# Side-chain changes in a minibinder against holo-ACP synthase

The site on this holo-ACP synthase from Neisseriaceae posed a problem of mixed chemistry. Its strands and adjoining loops placed hydrophobic side chains beside hydroxyl groups and charges of both signs, and a helical binder of 88 residues had to cover the former while accommodating the rest. All structures and outcomes here came from computational prediction and may not reflect real binding.

Target sequence (possibly one domain of the enzyme): MIYGIGTDLVRIDRIAKMCKSYGGNAVAKKILSRVEALEWPSATNPVTFLAKRFAAKEAFAKAVHTGLRSPVTLRHIGIGHNALGRPEFILEKPLAQWIEEKNIGSIHLSLSDEDNHIIAFVVAEYAK

Starting binder sequence: SVREEIKEELKKLISQIFEIMSKMKSKNRPEKFANILLEIFKALFLAEGLEKEFEKFEKEYKEIAKTGDLDKLKKFALKIVEKFFEKN

Computed backbone of the complex, before any changes:
Amino acid sequence: MIYGIGTDLVRIDRIAKMCKSYGGNAVAKKILSRVEALEWPSATNPVTFLAKRFAAKEAFAKAVHTGLRSPVTLRHIGIGHNALGRPEFILEKPLAQWIEEKNIGSIHLSLSDEDNHIIAFVVAEYAK
Amino acid sequence: SVREEIKEELKKLISQIFEIMSKMKSKNRPEKFANILLEIFKALFLAEGLEKEFEKFEKEYKEIAKTGDLDKLKKFALKIVEKFFEKN
Repeated sequence: MIYGIGTDLVRIDRIAKMCKSYGGNAVAKKILSRVEALEWPSATNPVTFLAKRFAAKEAFAKAVHTGLRSPVTLRHIGIGHNALGRPEFILEKPLAQWIEEKNIGSIHLSLSDEDNHIIAFVVAEYAK
Repeated sequence: SVREEIKEELKKLISQIFEIMSKMKSKNRPEKFANILLEIFKALFLAEGLEKEFEKFEKEYKEIAKTGDLDKLKKFALKIVEKFFEKN
């Protein structure tokens, strides 16, 4: 049963402008979780890397009905990849505990990029 | 209601995706965008245990995508949203 969905559409060039204005590392520090920060230095396309994570986290926050408010924060929401190379969420402990308390089960992420846009879609299911 | 909010969010996303597609300067990519939408709809249908319903939709949507008719592709996507939320 669906607990919620979230969508977000982010223009890549808007993230590029942020990186130009504030510096790429400063933008990364604001957007990225700890797991993602380890990956950040080796990102082949840094702007797209940030845009994908930002869009995914906005969609996550909508899917759980809170927006970005503690414990649902940019830092607590991580994105990794499974063995098949598909994106998946990796949640910091405070957020993972909160998700369990809300009786939220699986949280699915679909992430695509096309023509200067990132399309993020998240489905959160009830547990069990 | 939460279901009505989810429905409107999906309609908004579909409209935004087709706006992007309509502005593409490269060769028409209706099949690529159809696959993006199918991945989204698959996640929705599977979450509600409606895999067989999704398979019927998937087959027809891929055929529409092959035609390159963007208006028909959008109308069909919105129709599937309506069917997914057709009363409980």

Each mutant was built on the best design so far, called the reference, and compared with it.

## Helix 1 and the central part of helix 2

The first mutant carried p.Ile14Phe in binder helix 1, where the isoleucine had no steady contact with the target. The predicted result was an improvement, and the mutant became the reference. Phe14 made no steady contact either. Elsewhere, binder Ile36 and Ala43 gained packing against target Glu114 and Phe121, respectively, while some other contacts lapsed, including the hydrogen bond from binder Glu9 to target Thr7. The ring may have altered how the helices sat together, but the contacts gave no direct explanation.

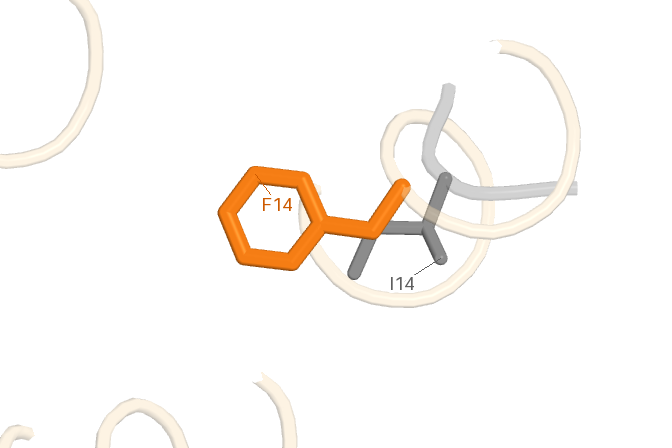
Close-up of p.Ile14Phe with the old side chain in gray and the new one in orange; target residues, blue in these close-ups, were too distant to be drawn here. Throughout, dashed lines are the polar contacts of just the one model drawn; the text counts only contacts that most of the models share.

The change p.Leu13Met replaced a helix 1 leucine that lay against target Thr7 and Leu9. Carrying it, the binder was predicted to bind about as well as the reference, which was retained. Met13 kept Thr7 and exchanged Leu9 for Phe121, suggesting that a flexible side chain of similar size could cover this hydrophobic patch equally well.

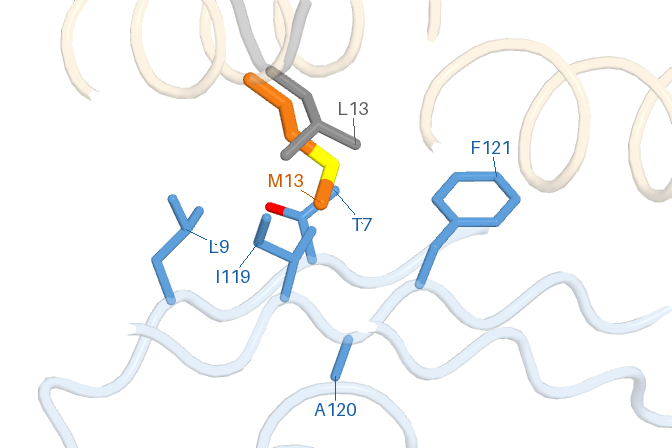
The p.Leu13Met change with target Thr7, Leu9, Ile119, Ala120 and Phe121.

Two helix 2 changes, p.Ile36Pro and p.Glu39Arg, were made together. Ile36 had rested on target Ser112, Glu114 and Ile119, and Glu39 had formed a salt bridge with target Arg86. In the model the pair appeared strongly unfavorable to binding, and it was discarded. Pro36 reached only Ser112. Arg39 lost the salt bridge, although it touched target Ser110 and hydrogen-bonded to Ser112 and the Leu111 backbone. Proline probably strained the helix, and a positive charge probably suited the neighborhood of Arg86 poorly, but the two effects could not be separated.

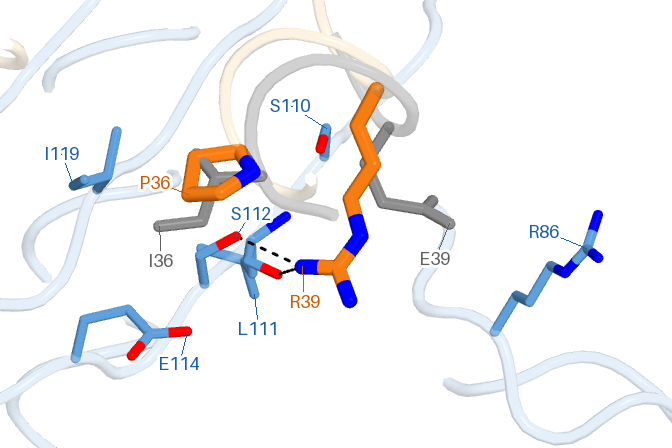
The p.Ile36Pro and p.Glu39Arg changes with target Arg86, Ser110, Leu111, Ser112, Glu114 and Ile119.

## The edges of the interface

In helix 4, p.Phe84Leu removed a ring that only grazed target Ile2. This mutant gained predicted affinity and became the reference. Leu84 had no steady target contact, so the interface did not account for the gain. Leucine may simply have fitted better within the binder.

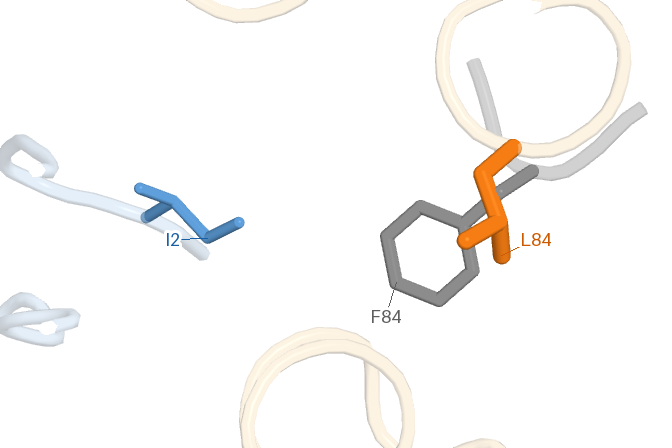
The p.Phe84Leu change with target Ile2.

The change p.Lys42Arg altered a helix 2 lysine that lay against target Arg86 despite their like charges. The computed outcome was an improvement, and the change was carried forward. Arg42 stayed against Arg86, and the backbone of binder Ile40 gained a hydrogen bond to target Ser110. Guanidinium groups spread their charge and can stack on one another, which may have made arginine the more tolerable neighbor.

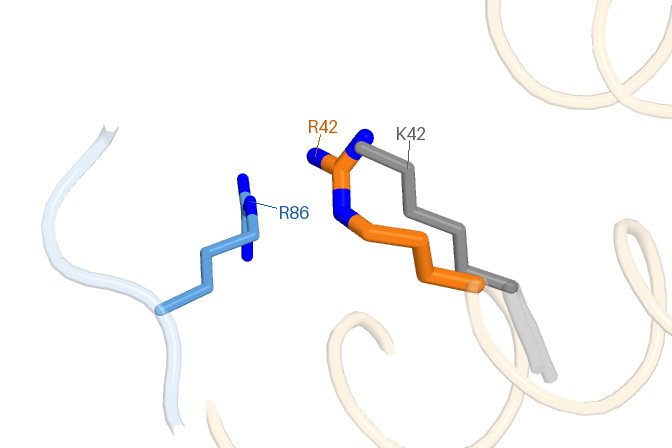
The p.Lys42Arg change with target Arg86.

## The surface around Phe121 and the charged border

The change p.Leu44Ala shortened a helix 2 side chain that was packed against target Phe121. With it, the binder was expected to be much weaker than the reference, and the leucine was kept. Ala44 made only glancing contact with Phe121 and Val123, and both the hydrogen bond from binder Ile40 and the packing of binder Arg42 on target Arg86 disappeared. A methyl group was probably too small to cover the aromatic ring.

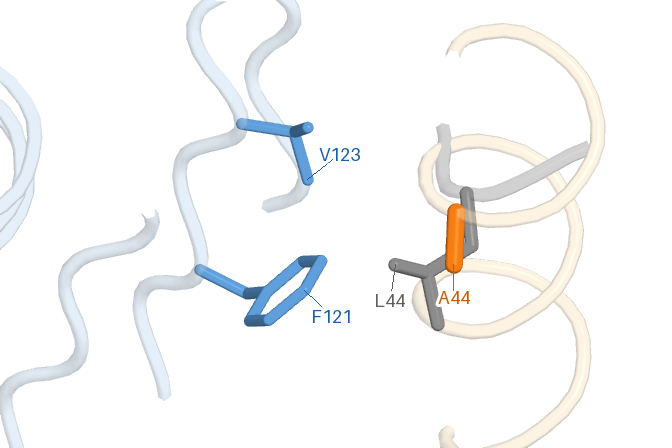
The p.Leu44Ala change with target Phe121 and Val123.

In helix 1, p.Leu10Trp replaced a leucine that contacted target Ile5 and Phe121. The change appeared highly unfavorable to predicted binding and was not adopted. The mutant could not be placed on the target with confidence, so no new contacts could be assigned. The indole may have been too bulky for the space that leucine had filled.

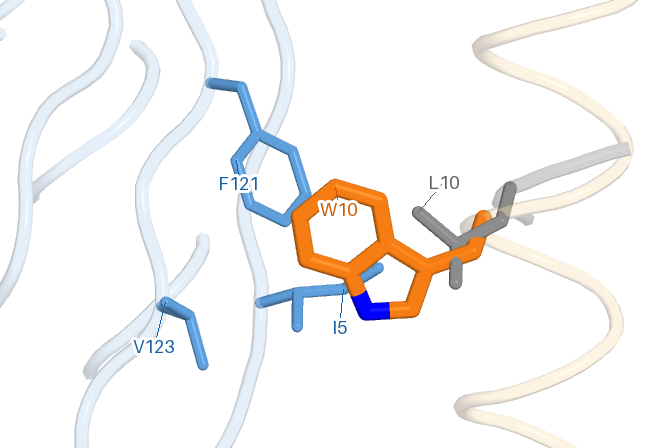
The p.Leu10Trp mutant laid onto the pose of the earlier design, with target Ile5, Phe121 and Val123.

The change p.Lys32Arg involved a helix 2 lysine that lay along target Glu114 and formed a salt bridge with it. This mutant roughly kept its predicted affinity, and the reference stood. Arg32 preserved both interactions, so either long cation seemed adequate. The backbone hydrogen bond from binder Ile40 was lost without evident cost, suggesting that it contributed little.

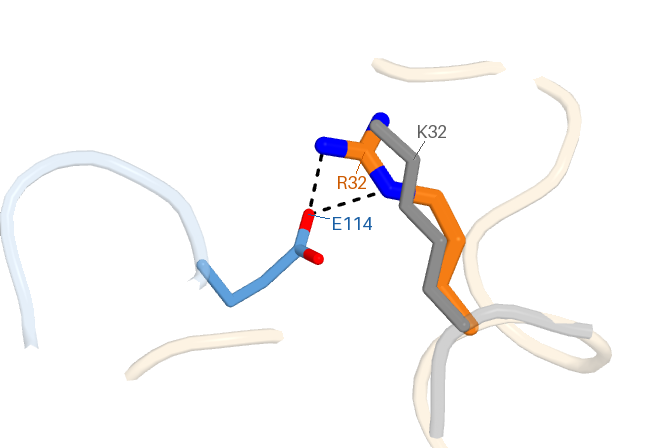
The p.Lys32Arg change with target Glu114.

Ile40 itself was next replaced, by p.Ile40Ala. Besides its backbone bond to target Ser110, this helix 2 residue had leaned on target Phe121. The prediction was a large setback, and the change was dropped. Ala40 still touched Phe121 but lacked the hydrogen bond, and binder Ala43 and Leu44 picked up contact with target Val123 as Ala47 lost it. Reduced hydrophobic bulk, with a resulting shift of the helix, was the likelier cause.

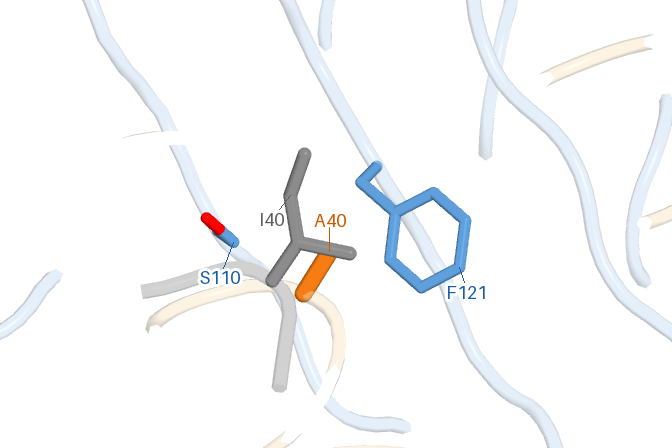
The p.Ile40Ala change with target Ser110 and Phe121.

## The target's N-terminus and the face of helix 1

The change p.Glu48Asp removed a methylene from a helix 2 glutamate that rested on target Ile2. Carrying it, the binder was modelled as far weaker than the reference, which remained in place. Asp48 scarcely reached Ile2. Because the charge was unchanged, the loss probably reflected shorter reach, and perhaps the lower helix propensity of aspartate.

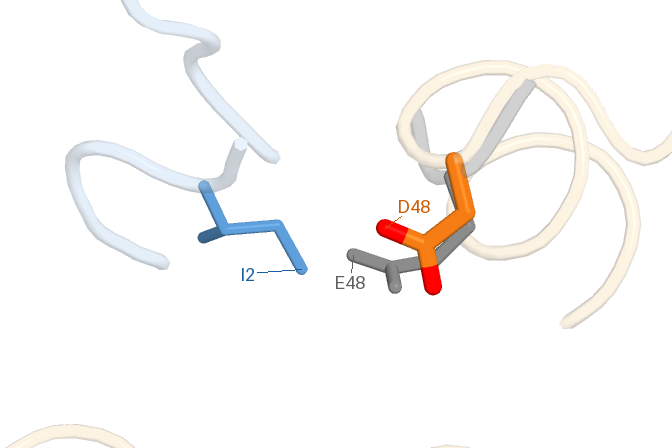
The p.Glu48Asp change with target Ile2.

Helix 1 position 13 was revisited with p.Leu13Ile, the leucine in this reference being in contact with target Thr7. The change appeared unfavorable to binding in the model and was set aside. Ile13 kept Thr7 and added Phe121, much as methionine had, but binder Lys32 lost its salt bridge to target Glu114 and binder Ile36 left target Ser112. Since leucine and methionine had performed alike, branching next to the backbone may have disturbed the seating of the helices.

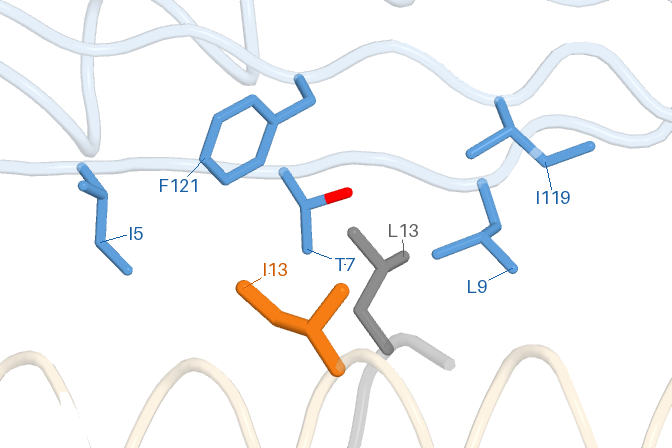
The p.Leu13Ile change with target Ile5, Thr7, Leu9, Ile119 and Phe121.

The next mutant combined p.Ile20Ala in helix 1 with p.Glu48Asn in helix 2, where the original residues had contacted target His117 and Ile2, respectively. It lost a great deal of predicted affinity and was discarded. Ala20 had no steady target contact, and Asn48, like aspartate before it, only brushed Ile2. Packing had thus diminished at both ends of the interface, and either change could have been responsible.

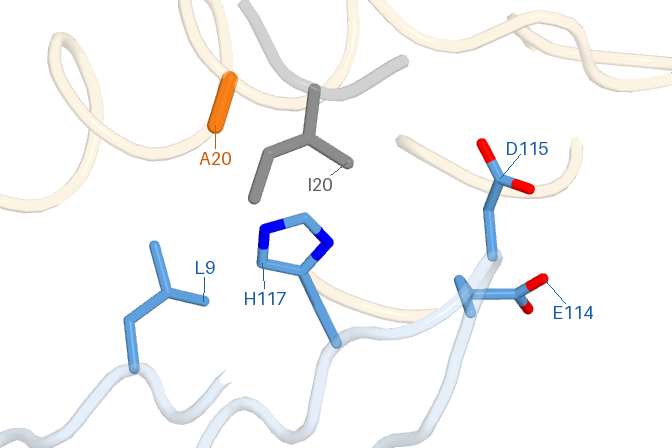
The p.Ile20Ala change with target Leu9, Glu114, Asp115 and His117.

The single change p.Ile20Gln put a polar side chain in place of the same isoleucine against target His117. The computed result was a large setback, and Ile20 was retained. Gln20 formed a hydrogen bond to His117, while the backbone bond from binder Ile40 lapsed. The new bond probably did not repay the loss of nonpolar packing and the cost of taking an amide out of water.

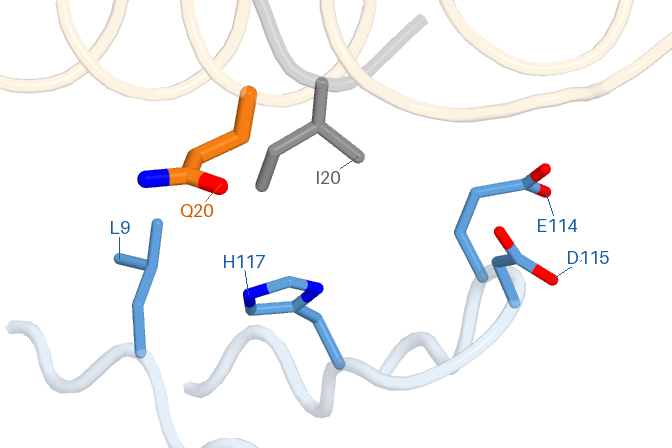
The p.Ile20Gln change with target Leu9, Glu114, Asp115 and His117.

## Both helices across the sheet

The changes p.Gln16Glu in helix 1 and p.Ile36Val in helix 2 were tested together. Gln16 had lain against target Leu9, and Ile36 against target Ser112, Glu114 and Ile119. With both, the binder was predicted to be weaker than the reference, and neither was kept. Glu16 made only marginal contact with Leu9. Val36 retained the partners of isoleucine, but binder Lys32 lost its salt bridge to Glu114. A charge beside a leucine and a smaller side chain at position 36 were both plausible causes.

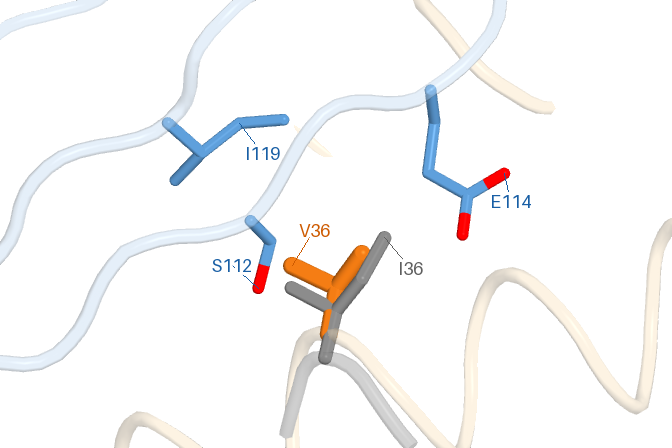
The p.Ile36Val change with target Ser112, Glu114 and Ile119.

Another mutant paired p.Leu10Ile in helix 1 with p.Glu39Asp in helix 2. Leu10 had contacted target Ile5 and Phe121, and Glu39 had formed a salt bridge with target Arg86. The pair appeared favorable to predicted binding, and this mutant became the reference. Ile10 kept both hydrophobic partners. Asp39 kept the salt bridge and also packed against and hydrogen-bonded to target Ser110, which lost its bond to the backbone of binder Ile40. Binder Leu13 gained contact with target Phe121, and binder Met24 with target Glu114. The shorter acid may have been better placed to serve both Arg86 and Ser110, although neither change was tested alone.

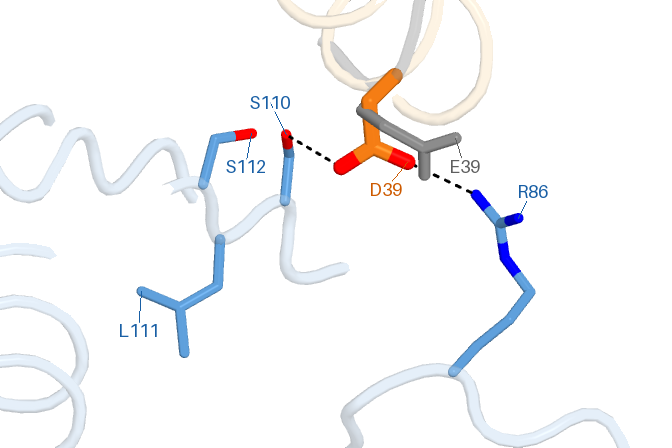
The p.Glu39Asp change with target Arg86, Ser110, Leu111 and Ser112.

The changes p.Ile40Trp and p.Glu48Tyr introduced aromatic rings at helix 2 positions that had contacted target Phe121 and Ile2, respectively. The mutant lost much of its predicted affinity and was not adopted. Trp40 touched Ile119 as well as Phe121, and Tyr48 stayed on Ile2. However, binder Ile6, Ile20 and Met21 separated from target Ile5, His117 and Glu114, respectively. Added bulk at one or both positions may have lifted helix 1 from the sheet.

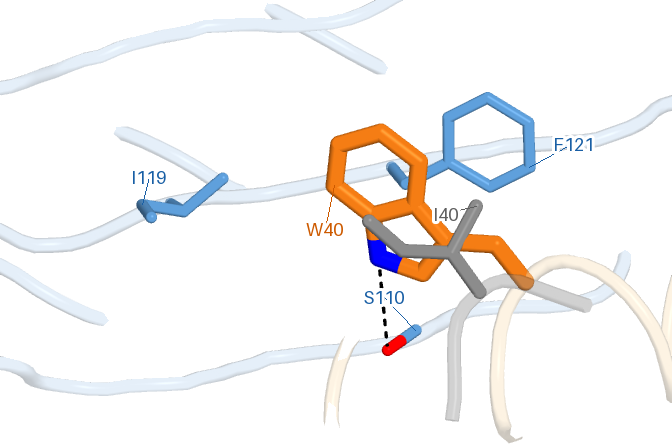
The p.Ile40Trp change with target Ser110, Ile119 and Phe121.

## What the predictions favored at this site

The best design carried p.Leu10Ile, p.Ile14Phe, p.Glu39Asp, p.Lys42Arg and p.Phe84Leu. It had a confidently modelled interface and was predicted to bind far better than the starting design.

Final binder sequence: SVREEIKEEIKKLFSQIFEIMSKMKSKNRPEKFANILLDIFRALFLAEGLEKEFEKFEKEYKEIAKTGDLDKLKKFALKIVEKLFEKN

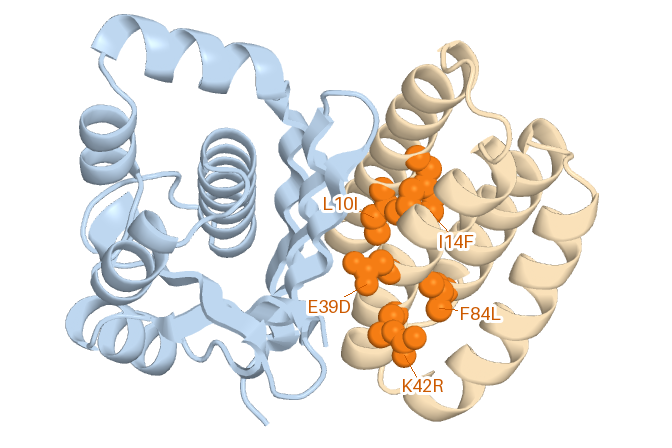
The final complex, with the target in pale blue, the binder in pale orange and the side chains that differ from the start as orange spheres.

The predictions favored medium-sized aliphatic side chains around target Phe121: isoleucine or leucine at binder position 10, leucine or methionine at 13, isoleucine at 40 and leucine at 44. On the flanks, they favored binder Ile20 against target His117 and a side chain with the reach of binder Glu48 against target Ile2. Binder Gln16 and Ile36 were best left in place, although they were only tested in pairs of changes.

The preferred polar arrangement placed lysine or arginine at binder position 32 opposite target Glu114, an acid at 39 near target Arg86 and Ser110, and arginine rather than lysine at 42. Binder Phe14 and Leu84 were also favored, despite having no steady target contact.

The predictions argued against alanine at 40 or 44, tryptophan at 10, isoleucine at 13, glutamine at 20 and aspartate at 48. Proline at 36 with arginine at 39, and large rings at both 40 and 48, were likewise combinations to avoid. A new contact did not ensure better predicted binding, particularly when packing or a salt bridge was lost in exchange.